Researcher: The target is the regulatory protein RecX from Rhodospirillales, possibly one domain of it; RecX proteins are known for modulating the recombinase RecA. The binder is a minibinder of 85 residues.
Target sequence: MDKKTARKKPRKATQTSLENAALYYLERFATSAENLRDVLMRRVERSVRHHDTDPHEGAAFVDALIVRYLECGLLDDLAFARTQAASMNRRGKSIRAIRARLMQKRVSSADIDDAVEALAQETPSPDLAAAIAYAKKRRLGPWRTREKDEDGREKELAALARSGFSYSIARLIVETEDTADIEAELERS
Starting binder sequence: GEKARELEELWEDFLEDRADLLDIFLRTGRLLRKIADGKAAAGEITPAQADRLFRARLRGLRATYLADLREARREYEENVAEVLS

In silico complex, binder last:
């Protein structure tokens, strides 16, 4: 234990300690500006409880840091949103699921819209591409490896609906027997 | 005496503050380099454009670092004056 830090409670939220926490986070995670602000404000709140920190001063340190990181490019919400959208889509997530996740990560509706539009330019039918990826993983539709029981198609439709896919896409997956036919449909889009 | 001890502690705190600011500057610079290089690897910009982007951002970062060093020194000098008053 260093004598300079002889305190047995959380470190005080100073300008330097907040910046160290921010850099530690960014070295490990991509994130939005508002989400990082929330992370840092939790440190300020702990400091208020344990060090008599002025919460307004702490918030000002955080806000100034966020502005600087946006100006220098360490934070870029649109780049974050576009990268996340592409990654999620490749892993079988629908546009609906992508929007929900980006909202949860505190990305603005304008940046979410832009990221979704960018995804559609690279992947003309992103929901179909995602549904195919999902169905392959879950062995649904033409990728099923089990005999269809009486309720099997209905259960597959329900699974796709719960994952956020439209009824038309879910029906296409479930009712098509040949994987080549679905892949041809993706190529046409 | 007591004042000498206090002044020594202030000096050592100032040196630690300077070391922290340098560490932050270097880490921020590495992240900015990684971002610029990532854009070039993705084909968004050329390697030459990535170098120009990084250098422009580094200039701003250096200006902030120098301003923070000046503030740390000013705070140190104010604390010394308080001890001596």
């Amino acid at each position: 234990m260093d004598k300079k830090t002889a305190r047995k409670k959380p470190r005080k939220a100073t300008q330097t300690s907040l910046e160290n926490a921010a850099l530690y986070y960014l070295e490990r995670f991509a994130t939005s500006a508002e989400n990082l602000r929330d992370v840092l404000m939790r440190r300020v709140e702990r400091s208020v409880r344990h060090h008599d920190t002025d919460p307004h001063e702490g918030a000002a340190f955080v806000d100034a840091l966020i502005v600087r990181y946006l100006e220098c490019g360490l934070l870029d919400d649109l780049a974050f949103a576009r990268t996340q959208a592409a990654s999620m889509n490749r892993r079988g997530k629908s546009i609906r699921a992508i929007r929900a996740r980006l909202m949860q990560k505190r990305v603005s509706s304008a940046d979410i819209d832009d990221a979704v539009e960018a995804l559609a330019q690279e992947t003309p039918s992103p929901d179909l591409a995602a549904a195919i990826a999902y169905a392959k993983k879950r062995r649904l539709g033409p990728w099923r490896t089990r005999e269809k029981d009486e309720d099997g198609r209905e259960k597959e439709l329900a699974a796709l609906a719960r994952s956020g896919f439209s009824y038309s896409i879910a029906r296409l997956i479930v009712e098509t027997e040949d994987t080549a036919d679905i892949e041809a449909e993706l190529e046409r889009s | 005496g007591e004042k000498a001890r206090e002044l020594e502690e202030l000096w050592e705190d100032f040196l630690e503050d300077r070391a922290d600011l340098l560490d932050i500057f270097l880490r921020t610079g590495r992240l900015l380099r990684k971002i610029a290089d990532g854009k070039a690897a993705a084909g968004e910009i050329t390697p030459a454009q990535a170098d120009r982007l990084f250098r422009a951002r580094l200039r701003g970062l250096r200006a902030t670092y120098l301003a923070d060093l000046r503030e740390a020194r000013r705070e140190y000098e104010e604390n010394v004056a308080e001890v001596l008053s």
How does the starting design sit?

Modeller: Mostly through one face of its helix 1. Near the start of that face, D20 rests against the target's T16, and I24 packs against the target's E19 and L23. R27 does several jobs: it hydrogen-bonds to the target's N20, lies against L23 and forms a salt bridge with E27. Further along, T28, L31, L32 and I35 all meet the target's L74, with L31 also reaching L26 and E27, and L32 reaching C72. Helix 2 adds R57, which hydrogen-bonds to the backbone of the target's C72 and packs on C72 and G73. Poses and effects alike are computed by a structure prediction model, not measured, and real binding may differ.

Researcher: Take the first mutant, L22->K. What is L22 doing in helix 1?

Modeller: L22 makes no lasting contact with the target. The change is predicted to be advantageous, so K22 is carried forward. The new lysine doesn't touch the target steadily either, though the binder's modelled pose shifts. The contacts don't explain the gain. Lysine is simply more at ease in water than leucine, which may help at a position that isn't buried against the target.

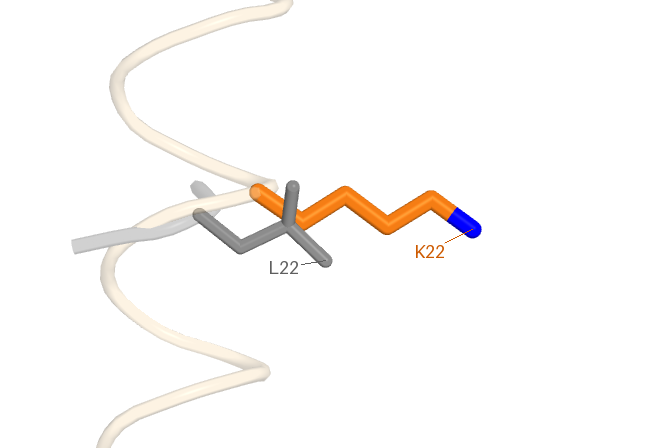
L22->K on the binder, old side chain in gray and new one in orange; target residues are blue in these close-ups, but none is close enough to be drawn here. Here and below, any dashes link polar atoms that lie close in one sampled model; the text counts only contacts that most of the models share.

Researcher: With K22 in the running best, the next mutant is I24->T, also in helix 1. What does I24 contribute?

Modeller: I24 packs against the target's E19 and L23. With threonine there, predicted affinity is far lower, and the running best stays as it is. The model no longer settles on a trustworthy placement, so no new contacts can be read. A likely reason is that threonine is smaller and more polar, and offers less nonpolar surface to L23.

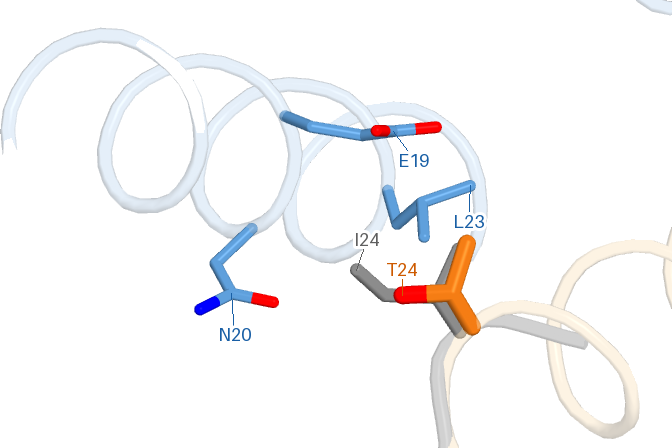
I24->T, laid onto the earlier design's pose, with the target's E19, N20 and L23.

Researcher: Now helix 2, with R57->H. What would histidine replace?

Modeller: It replaces an arginine that hydrogen-bonds to the backbone of the target's C72 and packs on that residue. Predicted affinity is lower, and R57 stays. Yet H57 keeps both the hydrogen bond and the packing, while the pose shifts around it. The listed contacts therefore don't account for the loss.

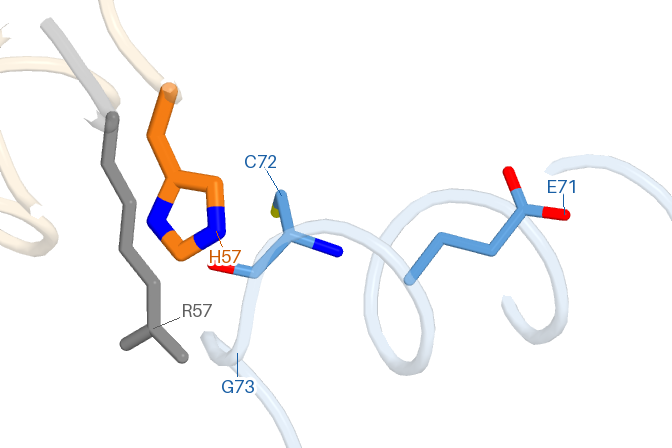
R57->H, with the target's E71, C72 and G73.

Researcher: Back to helix 1 for R27->K, which keeps the positive charge. What does the arginine hold?

Modeller: Three things on the target: a hydrogen bond to N20, packing on L23 and a salt bridge with E27. The change is predicted to be severely damaging, and the running best is unchanged. No reliable pose emerges for K27. Positive charge alone seems not to be enough here; arginine's larger, flatter head group is probably better able to serve several partners at once.

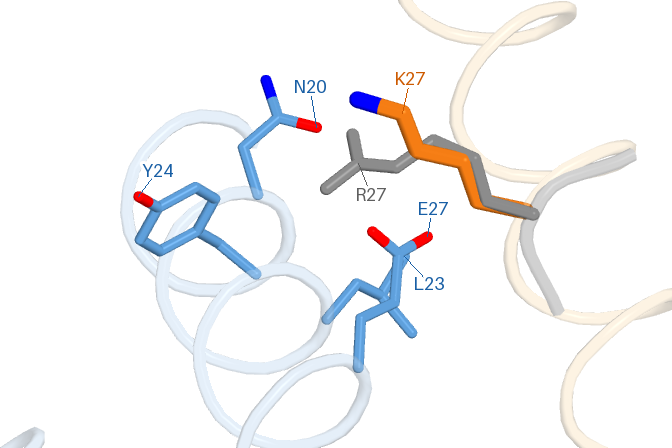
R27->K, with the target's N20, L23, Y24 and E27.

Researcher: The next mutant carries two changes, E16->D and R27->Y. Where do those residues stand?

Modeller: Both are in helix 1. E16 has no steady target contact, while R27 has the N20, L23 and E27 contacts just described. Together the changes bring a large drop in predicted affinity, and neither is kept. The model can't place this mutant with confidence. The pair doesn't show which change is responsible, but tyrosine has no positive charge to pair with E27, and R27->K alone is also badly damaging in the predictions. That makes position 27 the likelier source.

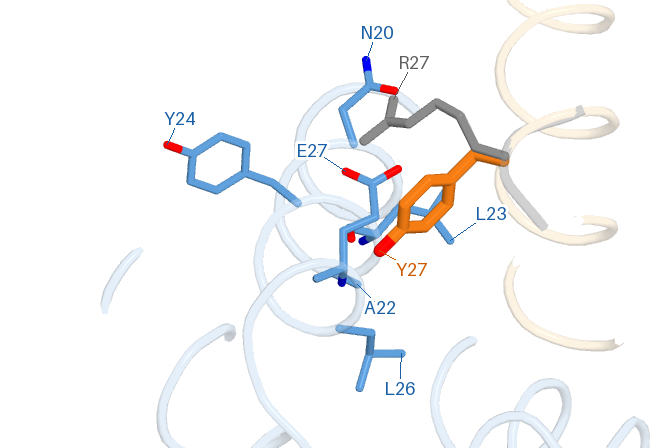
R27->Y, laid onto the earlier design's pose, with the target's N20, A22, L23, Y24, L26 and E27.

Researcher: What about I35->L, towards the end of helix 1?

Modeller: I35 packs on the target's L74. Leucine there is predicted to be strongly damaging, so isoleucine remains. The binding pose becomes uncertain, leaving no contacts to compare. Both side chains are nonpolar and of the same size, so neither property explains the loss. Their branching differs, and L74 may be sensitive to that shape, but this is only a guess.

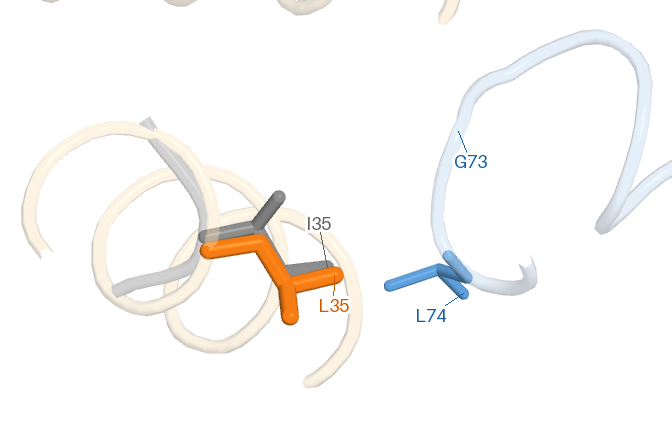
I35->L, with the target's G73 and L74.

Researcher: D13->G is nearer the beginning of helix 1. Does D13 touch the target?

Modeller: Not steadily. Even so, predicted affinity falls a long way, and D13 stays. The model offers no dependable pose for the mutant. Glycine is flexible and tends to weaken helices, so the likely harm is to helix 1 itself, which carries most of the contacts.

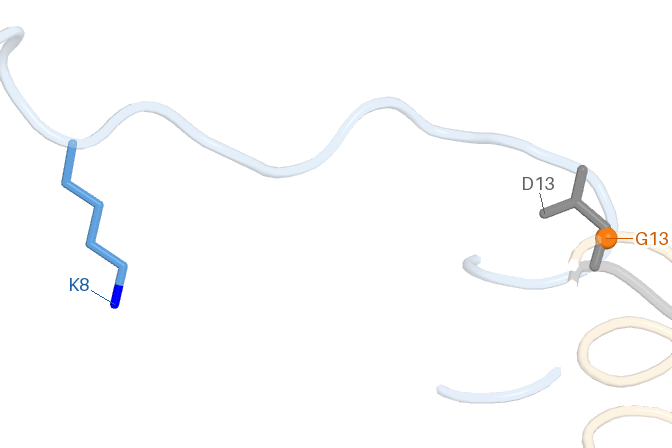
D13->G, with the target's K8.

Researcher: Then D17->Q, one turn further along. What is the aspartate's role in the running best?

Modeller: D17 forms a salt bridge with the target's R11. Glutamine is nonetheless predicted to be advantageous, and Q17 joins K22 in the running best. It makes no steady contact with the target, and the pose shifts again. On paper a salt bridge is lost, so the contacts don't explain the improvement. One modelled salt bridge is evidently not a guarantee of value.

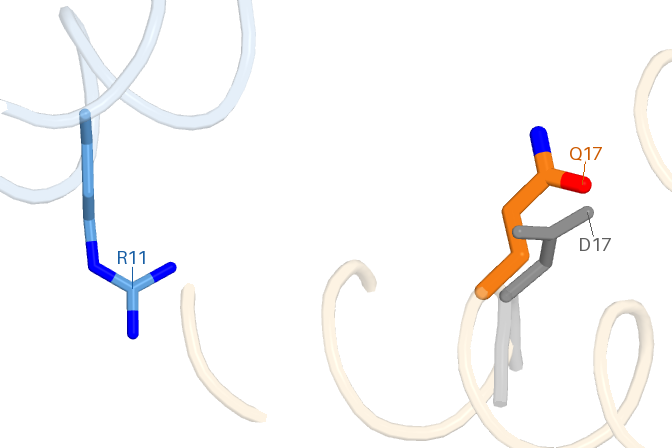
D17->Q, with the target's R11.

Researcher: Another double mutant: R27->N with L32->I. What do the old residues do?

Modeller: R27 still binds the target's N20, L23 and E27, and L32 packs on the target's L74, all from helix 1. Predicted affinity is much lower with both changes, so both are left out. Again there is no pose to rely on. Asparagine is short and uncharged, so it can't replace the salt bridge to E27, which fits the other results at position 27. The share due to L32->I can't be separated.

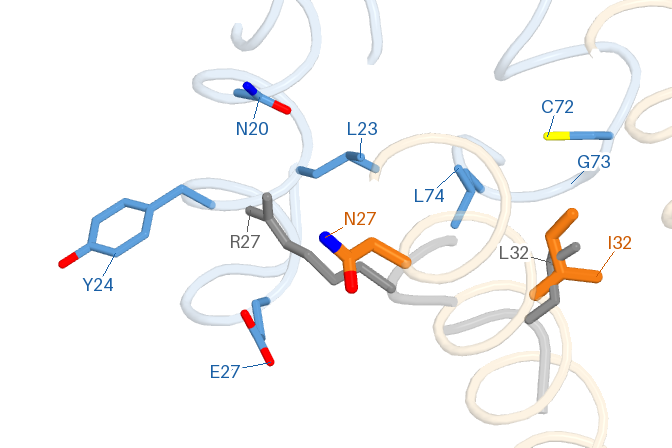
R27->N and L32->I, with the target's N20, L23, Y24, E27, C72, G73 and L74.

Researcher: E16->Q tests position 16 by itself. Is E16 in contact now?

Modeller: No, it has no steady partner on the target. The change is predicted to be tolerated, with affinity about the same, and E16 stays in the running best. Q16 has no steady contact either. That fits a position where, in this pose, the negative charge has little to act on.

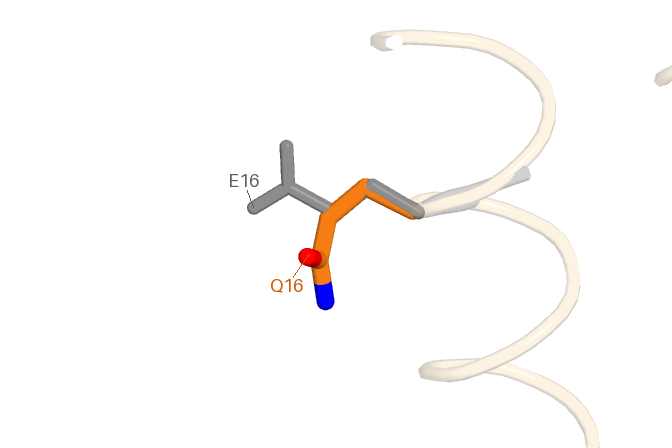
E16->Q, with no target residue close enough to be drawn.

Researcher: And L31->P, in the middle of the contact face?

Modeller: L31 packs on the target's L26, E27 and L74. Proline is predicted to be highly damaging here, and L31 is retained. The mutant has no well-defined placement. Proline usually disrupts the middle of a helix, so this change probably costs more than one side chain's packing.

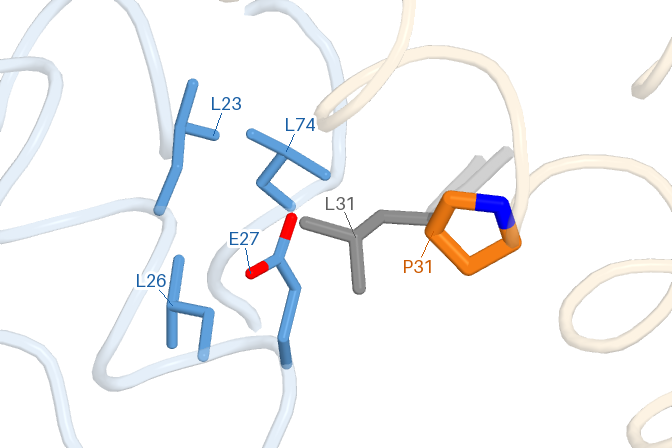
L31->P, laid onto the earlier design's pose, with the target's L23, L26, E27 and L74.

Researcher: The next mutant pairs T28->I in helix 1 with R57->Q in helix 2. What do T28 and R57 touch in the running best?

Modeller: T28 packs on the target's L74. R57, since the pose has moved, is only at the fringe of C72 and G73. Predicted affinity is far higher with the pair, and both changes are carried forward alongside K22 and Q17. I28 now packs on L23 as well as L74, while Q57 stays at the fringe. Elsewhere, the binder's E75 gains a salt bridge with the target's K12. Isoleucine's larger nonpolar side chain suits the two leucines, which is a plausible reason, but the changes come together and neither can claim the gain.

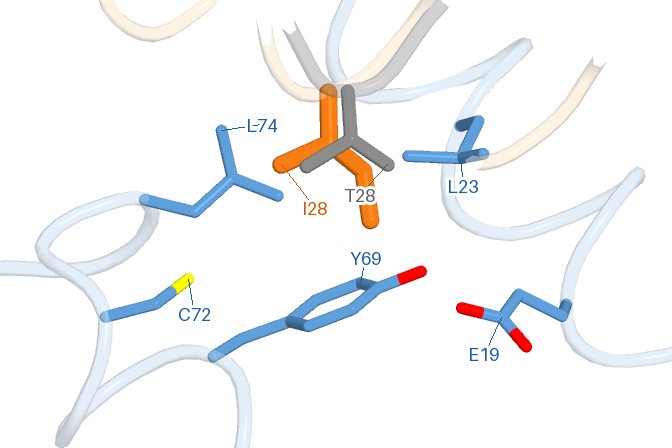
T28->I, with the target's E19, L23, Y69, C72 and L74.

Researcher: On that new background, I35->R. What is at stake?

Modeller: I35's packing on the target's L74. Predicted affinity is lower, and I35 remains. R35 does find a partner, a hydrogen bond to the backbone of L74. It probably doesn't make up for the nonpolar contact that isoleucine gives to the leucine side chain.

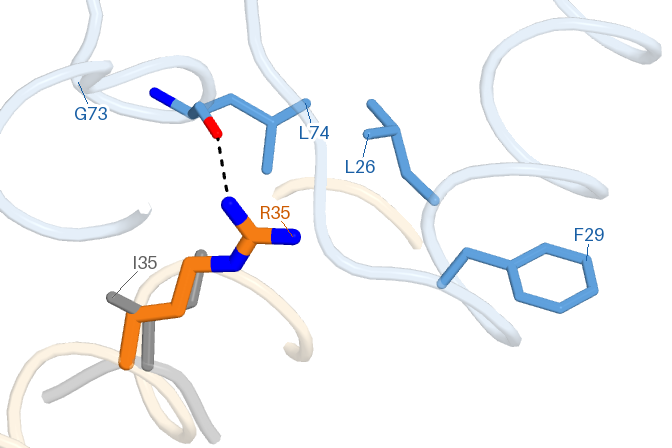
I35->R, with the target's L26, F29, G73 and L74.

Researcher: Now a proline in helix 2: L61->P. Does L61 meet the target?

Modeller: It has no steady contact. The mutant is predicted to perform about as well as the running best, which keeps L61. P61 packs on the target's C72, and so does Q57, but L32 loses its contact with G73. These gains and losses may roughly cancel.

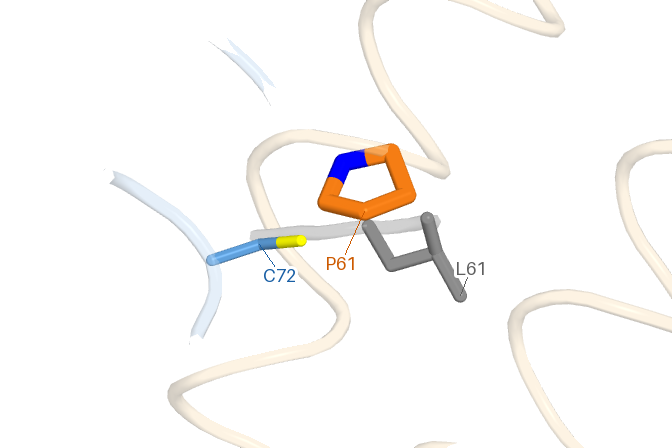
L61->P, with the target's C72.

Researcher: K34->Y returns to helix 1. What is the lysine near?

Modeller: It sits at the edge of the target's E27, with only a marginal contact. Tyrosine is predicted to be damaging, though not drastically, and K34 stays. Y34 has no steady target contact. Losing a positive charge near the negative E27 is a reasonable explanation.

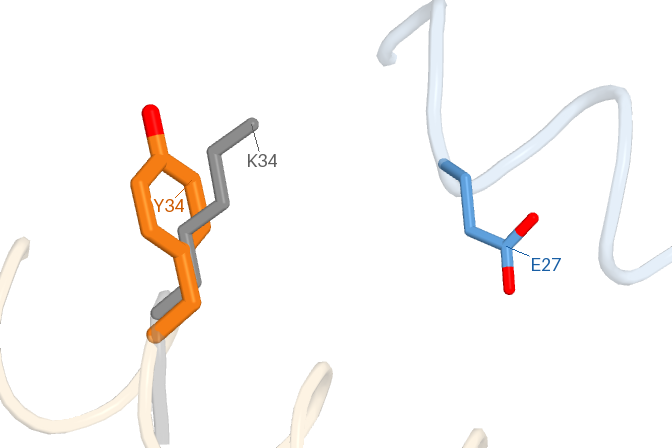
K34->Y, with the target's E27.

Researcher: Next, L32->I in helix 1 together with N79->L in helix 2. What do they start from?

Modeller: L32 packs on the target's G73 and L74; N79 has no steady target contact. The combination is predicted to be severely damaging, so neither change is adopted. I32 keeps L74 but loses G73, and L79 touches nothing steadily. Q57 gains packing on C72, while the salt bridge from E75 to the target's K12 disappears. Those losses may matter, but the two changes can't be told apart.

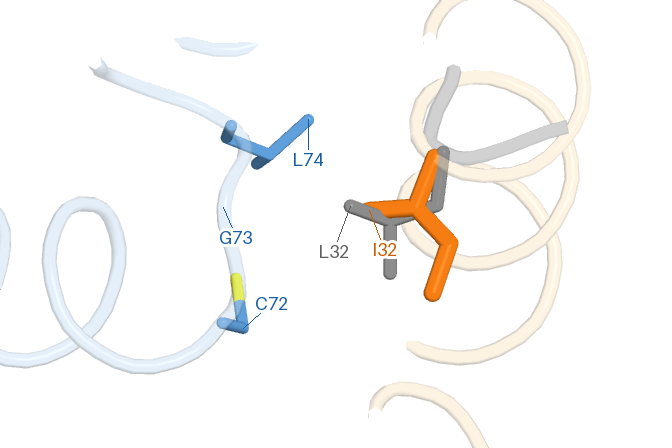
L32->I, with the target's C72, G73 and L74.

Researcher: Which design stands as the overall best?

Modeller: The one carrying L22->K, D17->Q, T28->I and R57->Q. Its predicted affinity is far higher than the starting design's.
Final binder sequence: GEKARELEELWEDFLEQRADLKDIFLRIGRLLRKIADGKAAAGEITPAQADRLFRAQLRGLRATYLADLREARREYEENVAEVLS

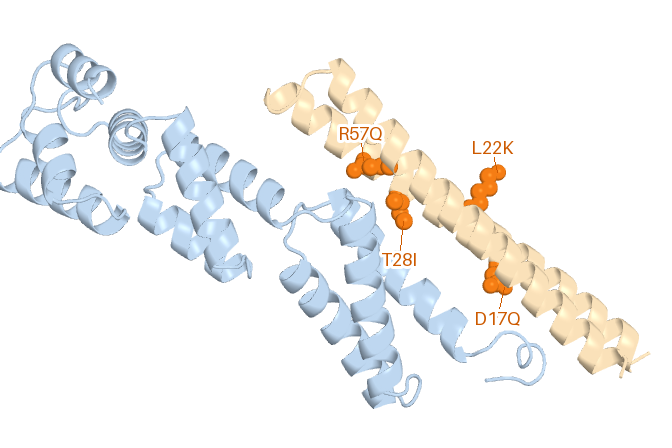
The whole final complex, target in pale blue and binder in pale orange, with the side chains that differ from the start as orange spheres.

Researcher: So what does this target want from a binder?

Modeller: The predictions favor an intact helix 1 with a nonpolar stripe facing the target's L23, L26 and L74. I24, L31, L32 and I35 belong to it. Threonine at 24, and leucine or arginine at 35, are all predicted to be damaging. Isoleucine at 32 appears only in damaging pairs, so leucine is the safer choice there, not a proven need. Isoleucine at 28 fits the same stripe, though its benefit is never separated from R57->Q.

Position 27 favors arginine, which serves the target's N20, L23 and E27 together. Lysine alone fails in the predictions, and tyrosine and asparagine fail in company. Near E27, lysine at 34 is preferred to tyrosine.

Acidic side chains can meet the target's lysines: in the final model E16 pairs with K8 and E75 with K12. Their worth is unsettled, since E16->Q is tolerated in an earlier background and E75 is never changed. D17->Q also warns against counting salt bridges as automatic gains.

At 57, histidine is unfavorable and glutamine is acceptable alongside I28. Above all, avoid glycine at 13 and proline at 31, both likely to disturb helix 1; proline at 61 in helix 2 is tolerated. K22 and Q17 are favored too, for reasons the contacts don't reveal.